# Side-chain changes in a minibinder against an SGNH hydrolase-type esterase

The target is an SGNH hydrolase-type esterase domain-containing protein from the PVC group of bacteria. Its site combines a hydrophobic N-terminal helix, an arginine-bearing helix and several largely polar loops.

Target sequence: MTIDTFIVRAFALFAGAGLIAAQPASQPTTPPPASPVAPAAPKAVTPEFHEGTQGRHDRFNEISKRGEVRLVFLGDSITQGWEGGGKEIWARRYEARKAANFGVSGDRTEHVLWRLDHGNFDGLKPALIVVMIGTNNTGHRKDPAGETAAGVRAILDRLRAKCPDSKVLLLGVFPRGEKPDDPMRVLNEQVNALIAKLADSTNIFYKDIGAKFLDDKGVLKNDLMPDFLHPNAKGYEVWADAIEADVARLMGETK

Starting binder, 63 residues with three helices: GLFDELPDDLSDEVKRILRLWEQTFDDDAESDEGDYTQEEAWEMLEGFSDEEKRKARKLMQLF

Folding the sequences together gives this model.
């Protein structure tokens, strides 16, 4: 099996179906039926368990029940990596703030929705929740930006309902791919254009730090993200520095 | 996991690096190889051809 065949199989697995038949080049222009069946909701807004992650999910529910956390990072592998390449920066910047890492590798928006529906945050009243999610909707399925943005909105709605006194710092999804014309880079930028509009300036605040990872030609800095997606330790320091003023302000710290 | 059966056009050494990369995201992975870090995976990969590095990076991005 070649790498290209492997990637095609991986995308089919992430889509939750076998081979997706290509539609004809022309699309029908006929109007909907007189009594239309509503289209199925996008996968991005339909809560789904992420197989193989039950142990990590259960630990997040234990942390949630204790109710001692003041700062939560919520996301995917890039958020989980605060326990990897980001470990020393996390210890210095976030442990004293009573922070918890709710990142799960490979999570899409629907996986975070499932976790929120199955105990995550139950019992928590954090001062701040930092959210970055959607790159796996891009990387696994190439979800249309509007579907990923709807998934992000659904996550924020749940956080608002569960944690009405918490502030949310919504981050733009980080750039991926080496060059600025990479299709997944462009798709993440399109998601960011939509999710920026979800900020309300009272409970939900938006920040896009993606430019910090790019050179002056828009090329992703290899010395910050060696695989053009995941930060190394230097990349995590760039992240921590870029949001420090926002974290301090939104947590009510008087520096 | 996703990397149980990797592509045949990768060397066995690159396949081992990728499987250890996958394990860096698993809380329940055995600790004997738990000192293996993502930075060590990238460092070990630098010793391979540009083609092998590009292929490995593509697969790393699935996580």

All structures and binding outcomes described here are computed, not measured.

## D27N and L62I

This variant should bind less avidly than the starting design and is not kept. Binder loop residue D27 originally forms salt bridges with target R56 and R59, while L62 in helix 3 touches target F6 and hydrogen-bonds through its backbone to H140. The variant cannot be placed reliably. Lost charge or a β-branched residue in the helix could be responsible.

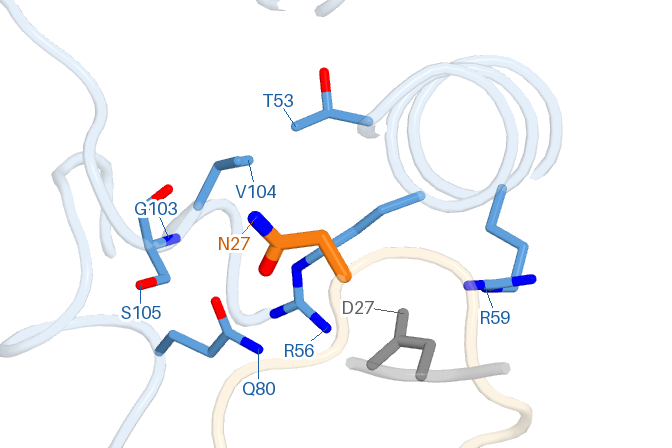
D27N overlaid on the earlier pose near target R56 and R59, with the old side chain gray, the new one orange and target residues blue. The close-ups each come from a single predicted structure, whose polar contacts are dashed; a bond that most other predictions lack is treated as absent in the text.

## P7L and F25Q

The predicted verdict on this pair is strongly detrimental, and it is dropped. Binder P7 originally rests against target T2, I3 and F6, and F25 in helix 1 against target S77 and S105. No dependable pose emerges, perhaps because the loop loses proline's rigidity or glutamine cannot replace a broad ring.

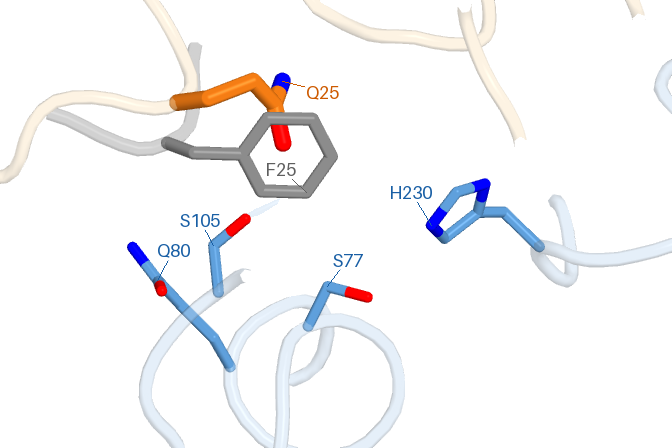
F25Q overlaid on the earlier pose, beside target S77, Q80 and S105.

## W42F and R57F

With these changes, the binder is predicted to bind more readily, and both carry forward into the best design so far. In helix 2, F42 keeps tryptophan's contacts with target P226, D227 and N232 but gives up H230 and P231. In helix 3, F57 trades arginine's hydrogen bond to the target P226 backbone for packing against that proline, keeping D227 and losing F228. Binder L62 also gains target A10. Aromatic rings pack well against proline, a plausible explanation, although neither change is tested alone.

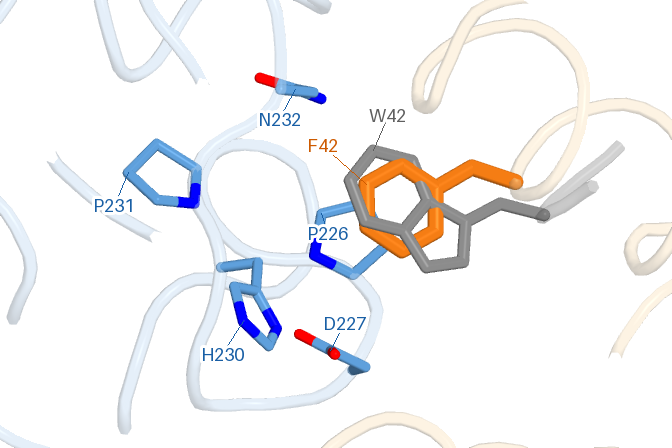
W42F beside target P226, D227, H230, P231 and N232.

## W21F and F57Q

These changes make the modelled binding worse and are not kept. Binder position 21, in helix 1, touches target H230 with either ring. Q57 exchanges packing on target P226 for the contacts arginine had, and binder D28 loses its salt bridge to target R59. Covering the proline may matter more than bonding to its backbone.

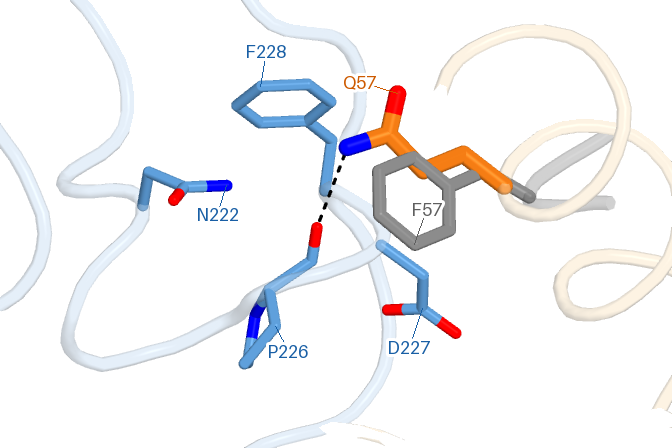
F57Q beside target P226, D227 and F228.

## D9E and F25Y

This pair seems to leave predicted affinity intact and is not adopted. Binder E9 keeps aspartate's contacts with target I3. Y25 still lies against target S77, Q80 and S105, but its backbone no longer bonds to Q80. Binder Q38 gains a hydrogen bond to target G85 while binder D27 loses its salt bridge to R56, so gains and losses may cancel.

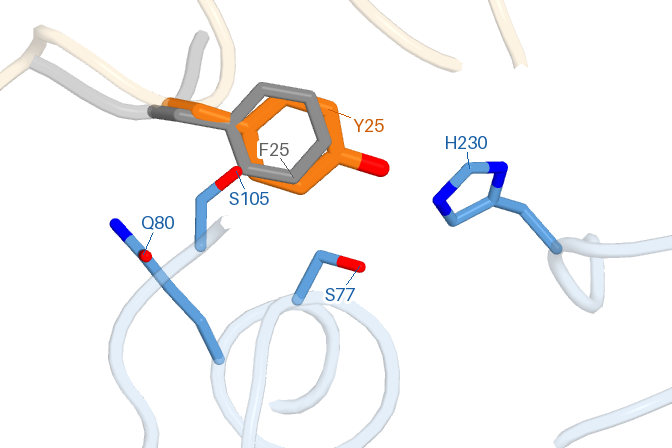
F25Y beside target S77, Q80 and S105.

## D9E and W21F

This variant should bind less avidly than the best design so far, which stands. Binder F21 still touches target H230, but E9 loses the hydrogen bond to the target I3 backbone, and neighboring D8 loses one to target M1. The longer glutamate may unsettle this loop, though it keeps its bond in the preceding variant.

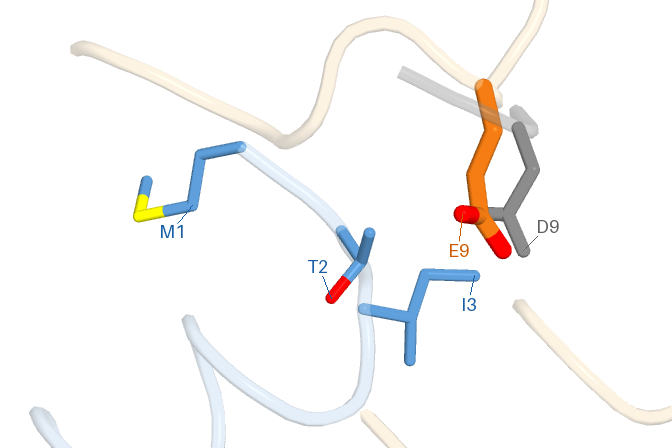
D9E beside target M1, T2 and I3.

## D9V and F25E

The computed verdict is strongly detrimental, and both changes are discarded. No reliable pose is found. Valine cannot reproduce binder D9's side-chain hydrogen bond to target I3, and glutamate puts a charge where a ring lay against target S77, Q80 and S105. Either could be costly.

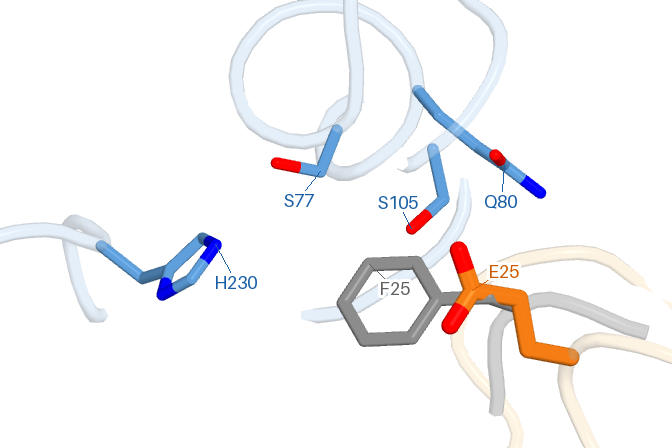
F25E overlaid on the earlier pose, near target S77, Q80 and S105.

## L10H and F63Y

With this pair, the binder is expected to bind far less readily, so neither stays. Beforehand, binder L10 touches target I3, and the backbone of terminal F63 bonds to target S77, S105 and G106. The new contacts are uncertain, but both changes add polarity where hydrophobic side chains may fit better.

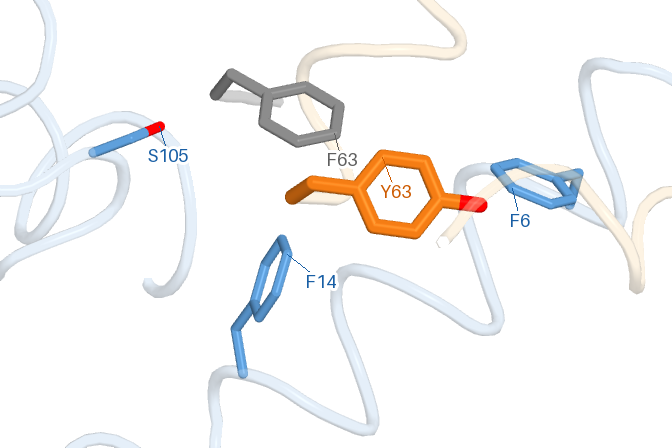
F63Y overlaid on the earlier pose, near target F6, F14 and S105.

## L2R and E39R

These changes make predicted binding far worse and are dropped. Binder R2 loses leucine's contact with target F6. In helix 2, R39 gives up glutamate's hydrogen bond to the target A233 backbone and only grazes E88. The binder shifts, and its F3 and P7 lose contacts with the target's N-terminal segment, suggesting that charge suits this hydrophobic patch poorly.

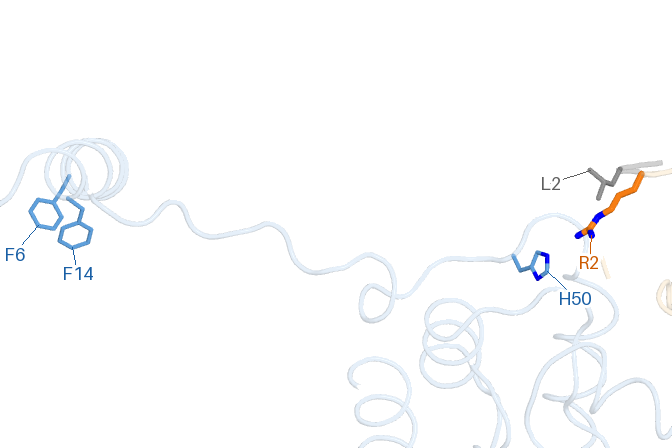
L2R with target F6, F14 and H50.

## E39Q and Q61Y

This pair seems to diminish predicted affinity sharply and is not kept. Beforehand, binder E39 bonds to target A233, while Q61 in helix 3 bonds to the target D227 backbone and touches L229. The variant has no trustworthy pose. Tyrosine may be too bulky here, but its effect cannot be separated from that of E39Q.

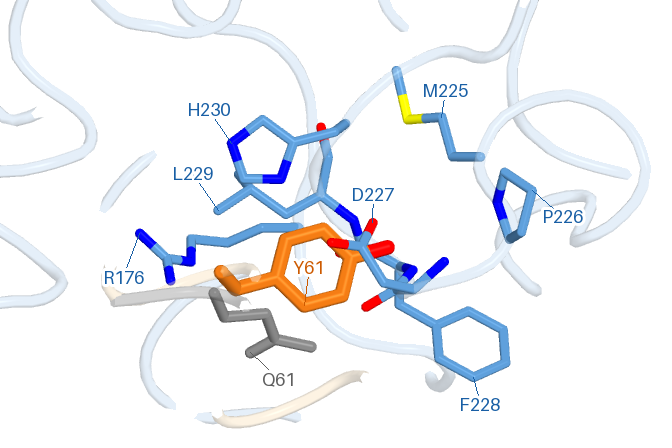
Q61Y overlaid on the earlier pose, near target R176, D227 and L229.

## T24S and F25Y

This variant should bind more avidly than the best design so far, and both changes carry forward. Binder position 24 has no persistent target contact before or after. Y25 preserves the packing on target S77, Q80 and S105 and the backbone bond to Q80. Binder T37 now touches target G84, and binder Q38 bonds to the G85 backbone. A hydroxyl-bearing ring may suit this polar surface, but F25Y gives no gain alongside D9E, so the credit belongs to the pair.

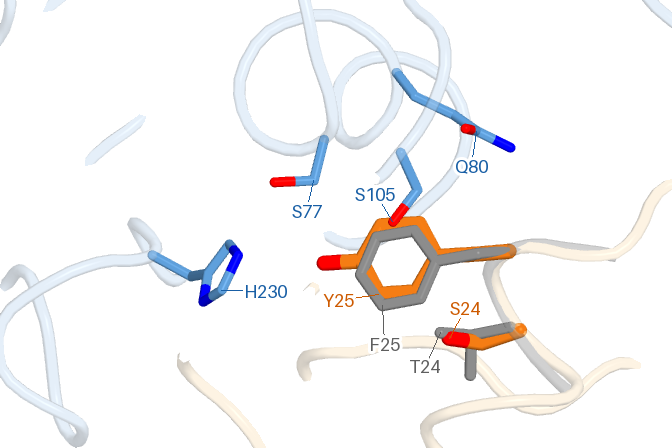
F25Y and T24S near target S77, Q80, S105 and H230.

## D9E and F57Q

The predicted verdict is detrimental, and neither change is kept. Binder E9 adds a hydrogen bond to target I3, and Q57 again bonds to target P226 instead of covering it. Binder D8 and L62 lose bonds to target M1 and H140, respectively. The new bonds apparently do not repay these losses.

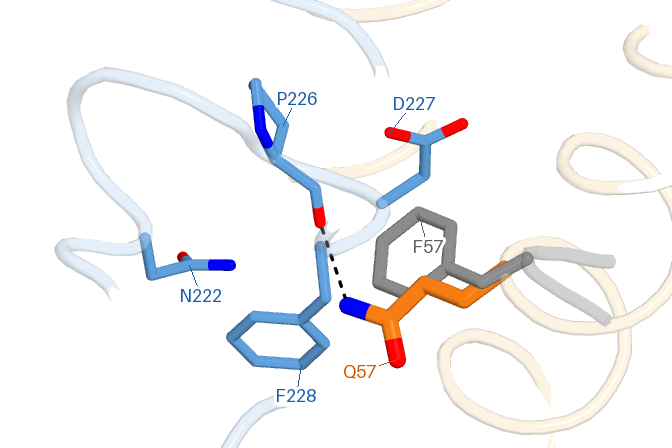
F57Q near target N222, P226, D227 and F228.

## W21F and E39D

With these changes, the binder is predicted to bind about as before, and they are not adopted. Binder F21 retains target H230, while the shorter D39 keeps the bond to target A233 and adds packing on N232 and A233. Preserving the ring and the acid may explain this tolerance.

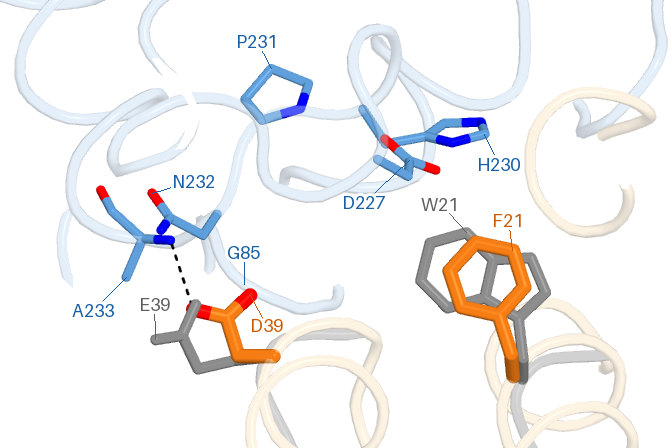
E39D and W21F near target H230, N232 and A233.

## W21F and F57Q with S24 and Y25 present

Here, this pair makes modelled binding far worse and is again dropped. Binder F21 keeps target H230, and Q57 swaps proline packing for a backbone bond as before. Binder D8 loses a bond to target M1, and binder T37 leaves G84. Since W21F is tolerated with E39D, F57Q is the likelier cause, though the contacts do not explain the size of the decline.

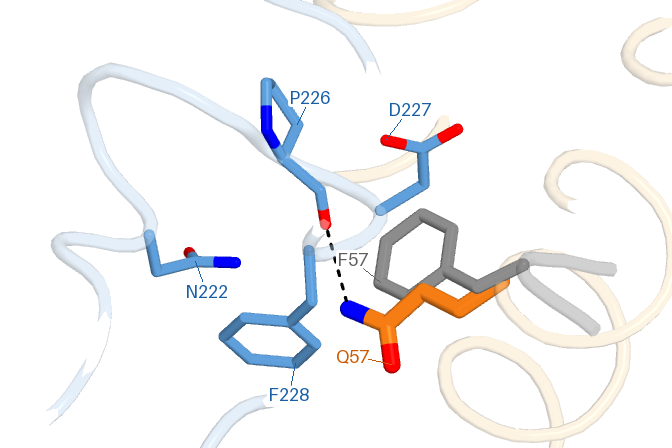
F57Q with target P226, D227 and F228.

## D27T and E39R

These changes seem to diminish predicted affinity greatly and are discarded. Binder T27 bonds to the target G52 backbone and touches T53 and R56, but the salt bridges to R56 and R59 vanish. Binder R39 replaces its bond to target A233 with a salt bridge to E88. The new pairing apparently cannot make up for the lost acidic contacts.

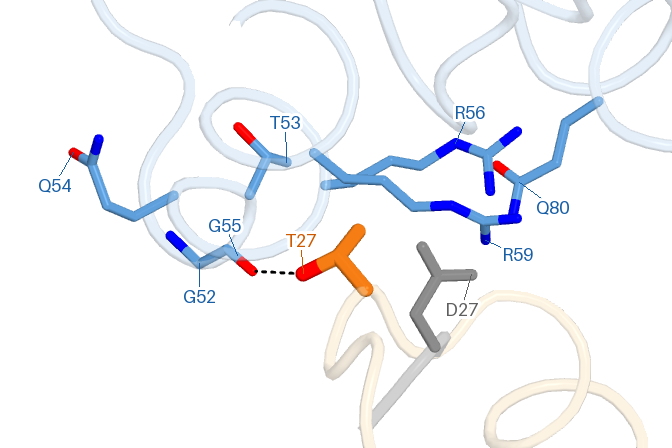
D27T near target G52, T53, R56 and R59.

## L10I and F42L

This variant should bind less avidly than the best design so far, which stands. Binder I10 still touches target I3, but L42 keeps only target P226, losing D227 and N232. Binder E39 also loses its bond to target A233. Leucine probably covers this loop less fully than a flat ring.

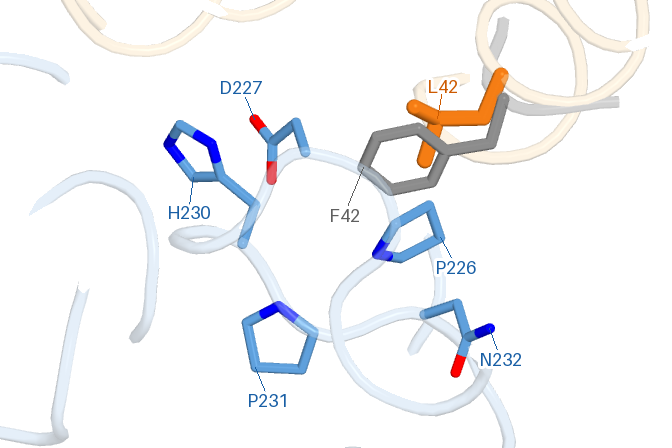
F42L beside target P226, D227 and N232.

## D8H and Q38A

The computed verdict is detrimental, and the pair is not kept. Binder H8 touches target M1 and retains a side-chain bond to it, but loses aspartate's backbone-to-backbone bond. In helix 2, A38 cannot make glutamine's bond to target G85. Either loss may contribute.

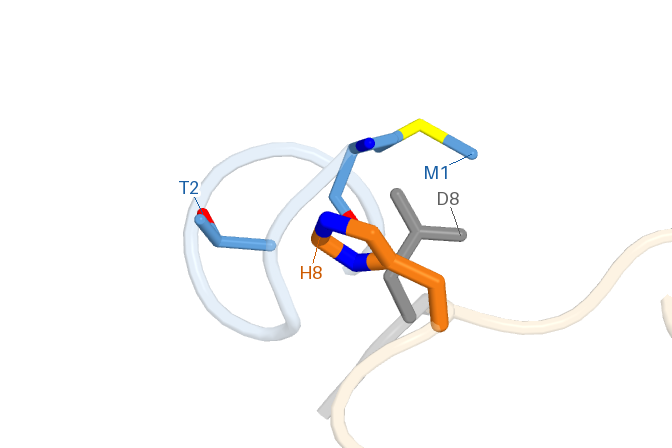
D8H beside target M1 and T2.

## The resulting design and what the target favors

The best design overall carries T24S, F25Y, W42F and R57F. It is predicted to bind far better than the start, with a confidently modelled interface.

Final sequence: GLFDELPDDLSDEVKRILRLWEQSYDDDAESDEGDYTQEEAFEMLEGFSDEEKRKAFKLMQLF

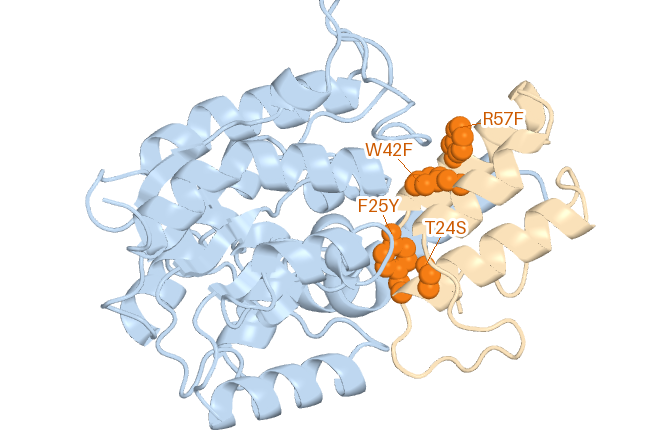
The whole final complex, with the target pale blue, the binder pale orange and side chains that differ from the start as orange spheres.

Because all changes come in pairs, preferences at single positions are inferences. The predictions favor hydrophobic binder residues, notably L2, F3, L6, P7, L10, L59 and L62, against the target's N-terminal helix. They favor phenylalanine at binder positions 42 and 57 around target P226 and D227, and an aromatic ring at 25 against target S77, Q80 and S105, best as tyrosine alongside binder S24. Binder position 21 can meet target H230 with either ring tried, though phenylalanine brings no evident gain.

The favored polar anchors are an acid at binder 27 facing target R56 and R59, and hydrogen bonds from binder D8, Q38, E39 and Q61 to the target backbone, with aspartate a possible substitute at 39. Binder F63 adds bonds through its own backbone and is best left unchanged. The predictions argue against added polarity at binder 2 and 10, losing the acid at 27, arginine at 39, a bulky ring at 61, and nonaromatic replacements at 25, 42 or 57.